The target was an Arm DNA-binding domain-containing protein.

Target sequence: MKNEKSTFSVLFYLKKDKMKKNGLVPIHARITINGKQTQFNTKLEVFETNWKSGRAIGKSMEIQRLNSMLDDIKANIRSHFHNQLMRDSYVTPESVKNALLGKEEEANTRALKKFPCSFLKN

Starting minibinder sequence: SNKEKIEEELLKELIEALEKFVKYVEEEGTEEQANIAAEQLKLIKKHDDPDEKIAEADEFYEMFSDVLEDDPEAMKQLEEIKRLIDKLIAL

Folding the sequences together gives this model.
């Protein structure tokens, strides 16, 4: 039982060396699976004063919305991790990141799925 | 300040709880799990910034909560770790 499961985590952090002139700092996500890591830019931003311990802080609707978006990103990462682990019995941080970043392509493919899929077009 | 003193005390409790859990994993887990746990604790302790310690402790909790979900003693210790993290975040 203990040997059957991979460790999995997501950490959101500020890329402080990339602070913009207006003071906003990019938020990056780090995916860790079995001690191996990858990271990507979430395309979300926050002031350093509104960030604590991997979460946005403050009472405004904008802060609540930001945390909701971070929760959604994490849920998507976890879903890809779970699906790949079940499907392939093998998963890496890179394979999860690549599936996540291809999700916009999957949304566009859903529109194409109302018509025959691309490999049939050949 | 009182808030800073409370934070320091909770951080001490958090590190102690993490150390206890790592020892548990070294005794009862796989070699790979023990190596991951020990390395992650080392990184947590290395941070000077309390906020970075707390974020990485929350990551530590996440790493092991699914893996050891069927181990009641492990989950007992992980829930105490999570309780301390939640208190620290709420400060």

Binding was never measured; all structures and outcomes described here are computed predictions.

## Design 1: position 59

With serine in place of Glu59, the binder seemed, in the prediction, to bind far more strongly than the starting design. The glutamate, on helix 3, had hydrogen-bonded to the target's Ser9 and Thr32, lain against Ser9 and Leu11, and formed a salt bridge with Arg30. Serine kept only the hydrogen bond to Ser9. The contacts alone did not explain the gain, though a small, neutral side chain may have fitted more easily against the target's strands. This design became the parent, the best so far and the basis for further substitutions.

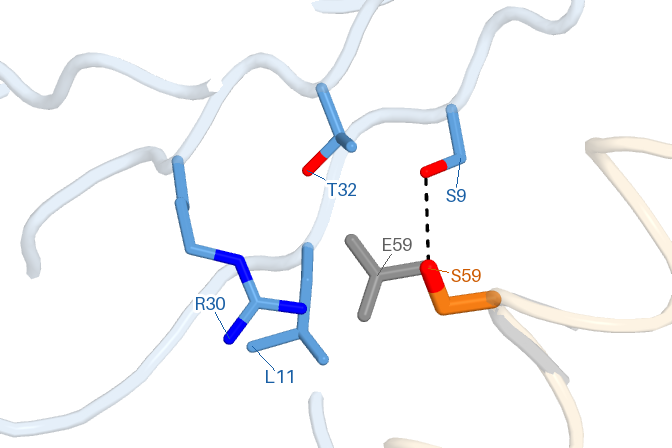
Serine (orange) in place of Glu59 (gray), with target Ser9, Leu11, Arg30 and Thr32 in blue. Only one of the repeated predictions is pictured each time, with dashes for its possible hydrogen bonds; some don't hold up in repeat predictions, and the text doesn't count them.

## Design 2: positions 27, 54, 58 and 68

As for lysine in place of Glu27, valine in place of Ile54, glutamate in place of Asp58 and phenylalanine in place of Leu68, the prediction was tighter binding. On helix 3, Glu58 reached a salt bridge with target Arg55 that the shorter aspartate had lacked, while Val54 preserved the contact with target Ser53. Positions 27 and 68 had no lasting contact before or after. Elsewhere, binder Gln33 gained a hydrogen bond to the backbone of target Lys5. The salt bridge was a plausible contributor, but no substitution was tested alone. All four were carried into the new parent.

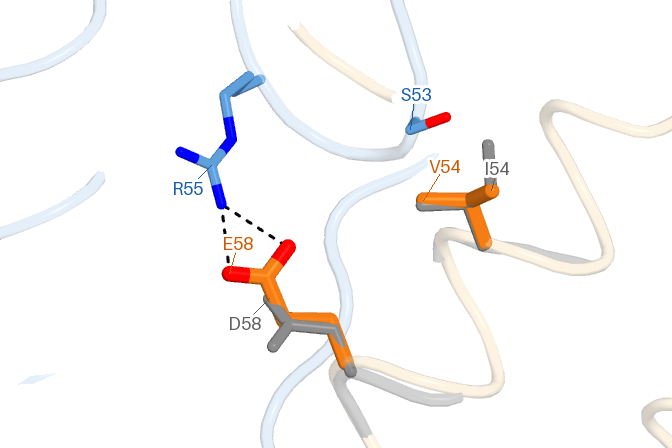
Valine in place of Ile54 and glutamate in place of Asp58, with target Ser53 and Arg55.

## Design 3: position 36

Applied to this parent, valine in place of Ile36 was predicted to be neutral for binding. Both branched side chains rested on target Thr7 and Asn34 from helix 2, suggesting that isoleucine's extra carbon was dispensable. Binder Glu32 also came against Asn34. The parent was retained.

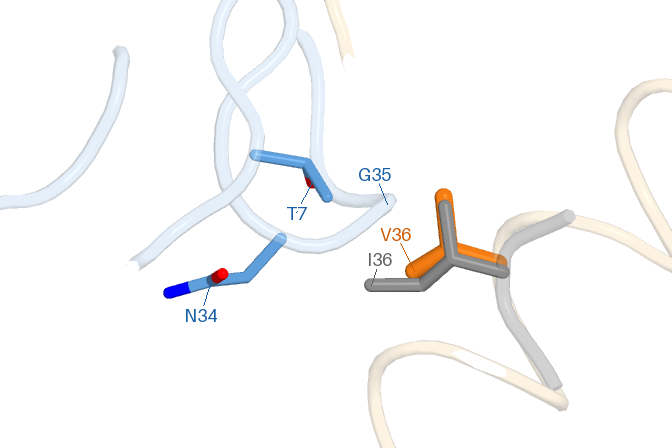
Valine in place of Ile36, with target Thr7, Asn34 and Gly35.

## Design 4: positions 51, 59, 62 and 63

The mutant with tyrosine in place of both Asp51 and Glu62, glutamine in place of Ser59 and glutamate in place of Met63 was expected to bind far less avidly than the parent. It could not be placed reliably on the target. In the parent, Asp51 had engaged target Lys52 and Ser53, Ser59 had bonded to target Ser9, and Met63 had covered target Thr7, Ser9 and Thr32. Glu62 had paired with target Lys74 and Arg78, salt bridges that neutral tyrosine cannot supply. No single change on helix 3 could be assigned the blame.

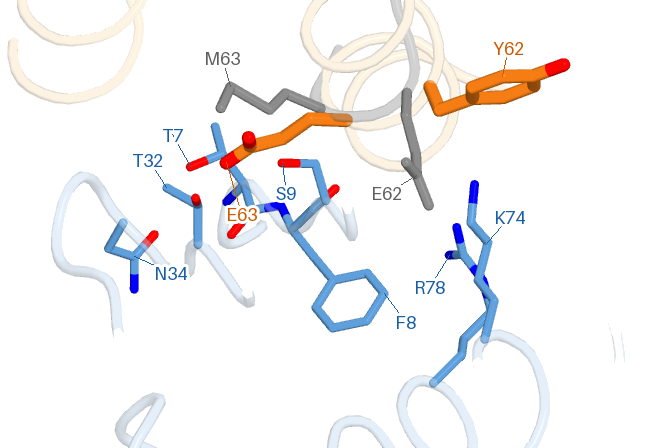
Tyrosine in place of Glu62 and glutamate in place of Met63, overlaid on the parent's pose, with target Thr7, Ser9, Thr32, Lys74 and Arg78.

## Design 5: position 67

The variant with glutamate in place of Val67 appeared, as modelled, to bind far less strongly. This helix 3 position still lay against target Lys5 and Thr7, but the glutamate formed no salt bridge with the lysine, and binder Gln33 lost its hydrogen bond. Partly burying an unpaired charge where valine had sat was probably costly.

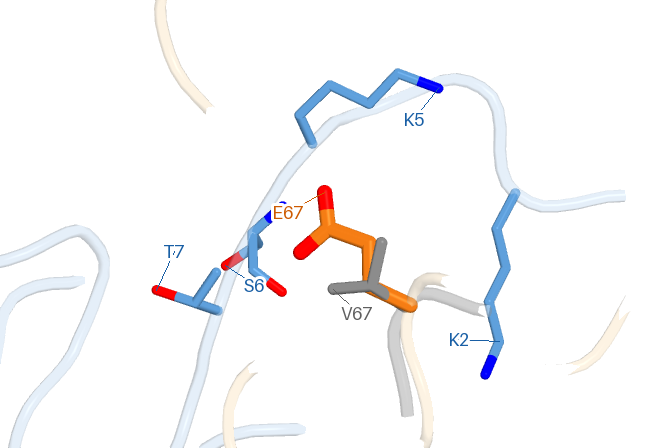
Glutamate in place of Val67, with target Lys5, Ser6 and Thr7.

## Design 6: position 55

For leucine in place of Ala55, computed binding was much like the parent's. The larger side chain on helix 3 still touched target Ser53 and also reached Leu11, while binder Met63 lost contact with target Ser9. There was apparently room for the bulk but no net reward, and alanine stayed.

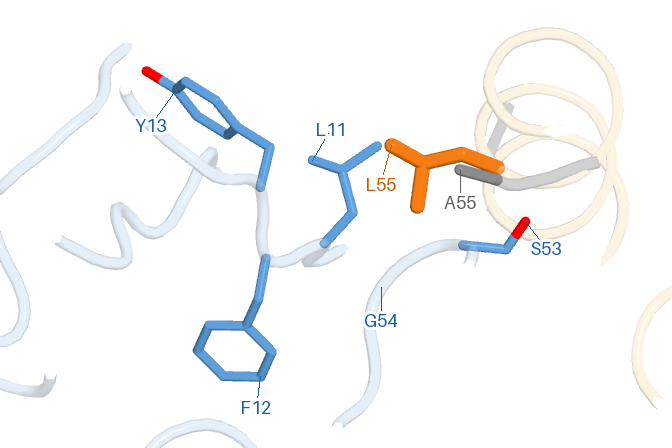
Leucine in place of Ala55, with target Leu11 and Ser53.

## Design 7: positions 28, 51, 55 and 67

Together, leucine in place of Glu28, serine in place of Asp51, valine in place of Ala55 and glutamine in place of Val67 were predicted to be highly detrimental. Leu28 made no stable contact, Val55 reached target Leu11, and Gln67 added hydrogen bonds to the backbone of target Glu4 and Ser6. Ser51, however, only grazed target Lys52 and Ser53, losing the backbone hydrogen bond to Ser53, and binder Gln33, Ile36 and Val54 also lost contacts. These losses may have outweighed the additions.

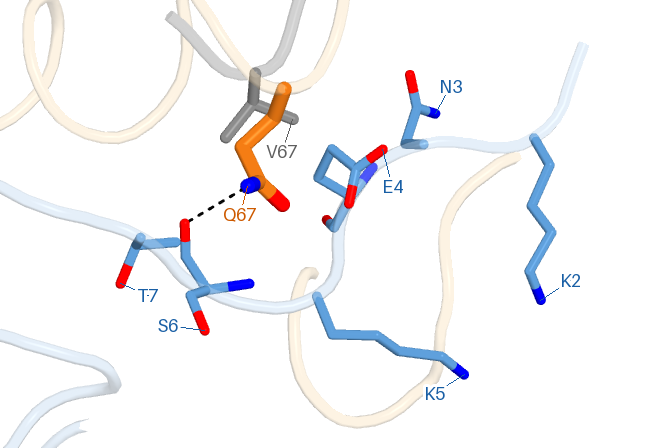
Glutamine in place of Val67, with target Glu4, Lys5, Ser6 and Thr7.

## Design 8: positions 30, 55, 56 and 88

A mutant carrying tyrosine in place of Thr30, leucine in place of Ala55, phenylalanine in place of Glu56 and glutamate in place of Leu88 was expected to bind far less avidly. Tyr30, in a loop, met target Glu4, but position 56 gave up its salt bridge to target Arg30. Position 88, on helix 4, lost its backbone hydrogen bond to target Lys52, and binder Asp51 released both Lys52 and Ser53. Since Leu55 alone had been neutral, the other substitutions or their combination were the likelier cause.

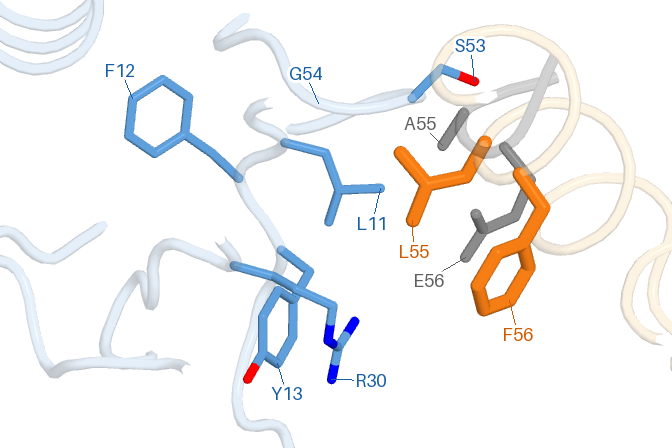
Leucine in place of Ala55 and phenylalanine in place of Glu56, with target Leu11, Arg30 and Ser53.

## Design 9: positions 32, 36, 62 and 63

With lysine in place of Glu32, valine in place of Ile36, tryptophan in place of Glu62 and glutamine in place of Met63, modelled binding seemed far weaker. Tryptophan only brushed the target, forfeiting the salt bridges to its Lys74 and Arg78 and a hydrogen bond to its Val10 backbone. Gln63 no longer reached target Thr32, Val36 traded target Thr7 for Gly35, and Lys32 found no regular partner. Losing the acid at 62 plausibly mattered, although its effect was not isolated.

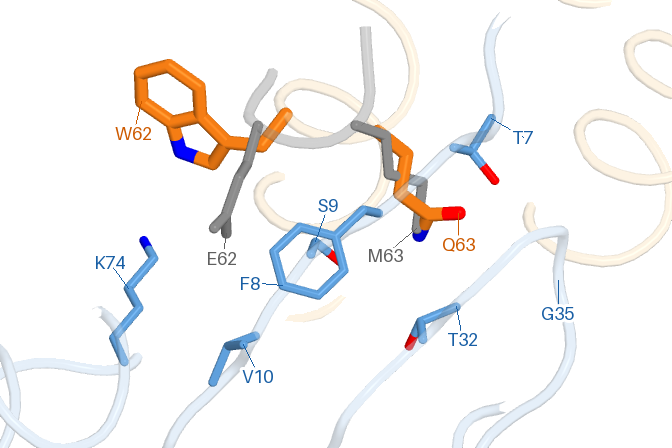
Tryptophan in place of Glu62 and glutamine in place of Met63, with target Thr7, Ser9, Val10, Thr32 and Lys74.

## Design 10: position 63

In the case of glycine in place of Met63, the prediction was much looser binding. Methionine had stretched across target Thr7, Ser9 and Thr32, whereas glycine scarcely met that surface, and binder Gln33, Ile36 and Asp51 lost contacts too. Removing the side chain probably left a gap, and glycine may also have destabilized helix 3.

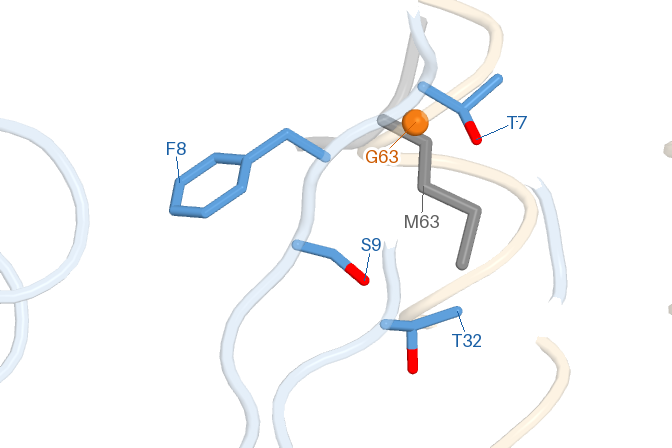
Glycine in place of Met63, with target Thr7, Phe8, Ser9 and Thr32.

## Design 11: position 70

Introduced into the parent, glutamine in place of Asp70 was predicted to be neutral. Neither residue engaged the target persistently from this loop, so the charge seemed unimportant. The substitution was not kept.

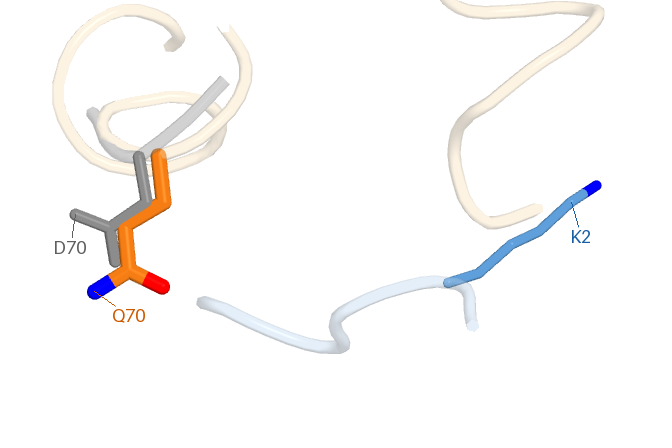
Glutamine in place of Asp70, with target Lys2.

## Design 12: position 91

The mutant with methionine in place of Leu91 was expected to bind about as the parent did. At the binder's C terminus, either side chain merely skimmed target Lys52, presumably leaving little to gain or lose. Leucine remained.

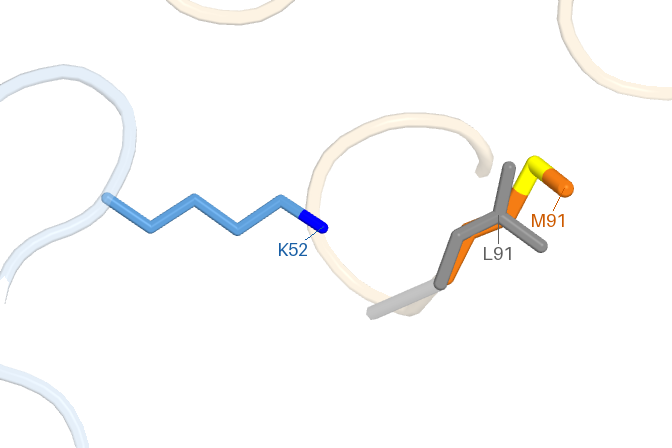
Methionine in place of Leu91, with target Lys52.

## Design 13: position 64

The variant with glutamine in place of Phe64 seemed, by computation, to bind far less strongly. Phenylalanine had leaned on target Thr7 from helix 3, and without it no dependable arrangement of the complex emerged. So large an effect from a modest contact suggested that the ring might also support the binder's own fold.

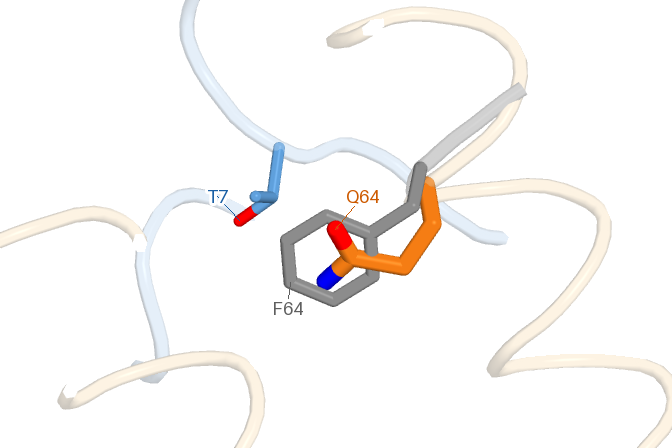
Glutamine in place of Phe64, overlaid on the parent's pose, with target Thr7.

## Design 14: position 56

As for methionine in place of Glu56, predicted binding was looser. The salt bridge from helix 3 to target Arg30 disappeared, and methionine established nothing in its stead. The side chains are similar in length, so the negative charge was probably what counted.

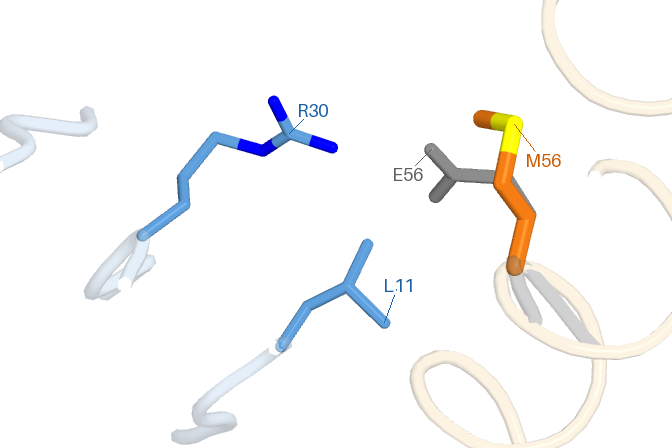
Methionine in place of Glu56, with target Leu11 and Arg30.

## Design 15: positions 29, 30, 36 and 67

Applied together, valine in place of Gly29, serine in place of Thr30 and glutamate in place of both Ile36 and Val67 were predicted to be highly detrimental. The complex was too uncertain for new contacts to be read. The parent's loop residues 29 and 30 had hardly engaged the target, whereas Ile36 and Val67 had both rested on its Thr7. Glu67 had been very damaging alone and might have sufficed here.

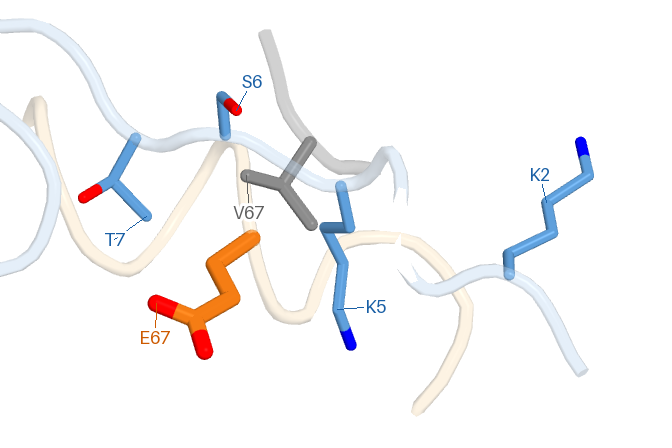
Glutamate in place of Val67, with target Lys2, Lys5, Ser6 and Thr7.

## Design 16: position 69

The mutant with aspartate in place of Glu69 was expected to bind about as avidly as the parent. The shorter acid kept the salt bridge from this loop to target Lys5, suggesting some latitude in length. The parent was unchanged.

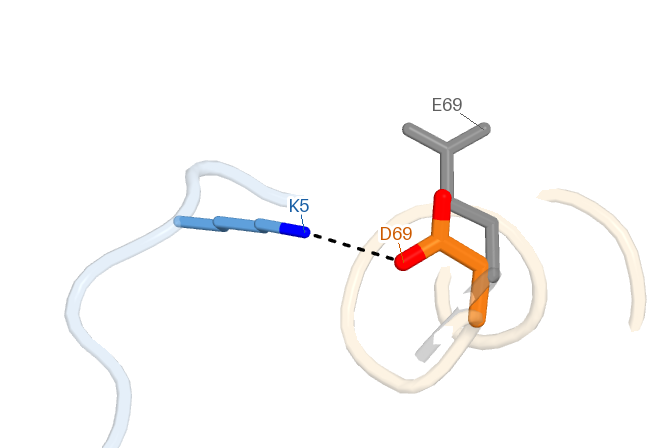
Aspartate in place of Glu69, with target Lys5.

## What the predictions favored

Design 2 was the best overall, with predicted binding far better than that of the start. It carried Lys27, Val54, Glu58, Ser59 and Phe68.

Final sequence: SNKEKIEEELLKELIEALEKFVKYVEKEGTEEQANIAAEQLKLIKKHDDPDEKVAEAESFYEMFSDVFEDDPEAMKQLEEIKRLIDKLIAL

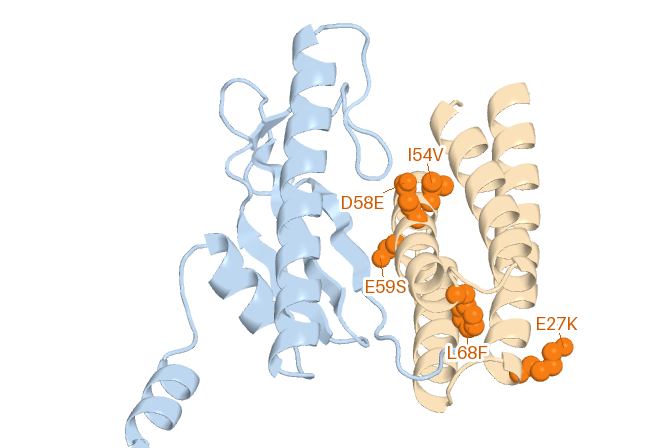
The final complex, with the target pale blue, the binder pale orange and side chains differing from the start as orange spheres.

Helix 3 carried most of the modelled interface. The predictions favored small, neutral serine over glutamate at binder position 59, opposite target Ser9, and nonpolar side chains around target Thr7: methionine at 63, phenylalanine at 64, valine at 67, and isoleucine or valine at 36.

They also favored acids facing the target's basic residues, most clearly binder Glu56 against Arg30. Support for Glu58 against target Arg55, Glu62 against target Lys74 and Arg78, and the backbone hydrogen bonds of Asp51 and Leu88 to the target's Lys52–Ser53 loop came only from combined substitutions. Either acid served at 69, and the changes tried alone at 55, 70 and 91 offered nothing. The changes to avoid, by these predictions, were a negative charge at 67, loss of the side chain at 63, a polar replacement for the ring at 64 and removal of the acid at 56.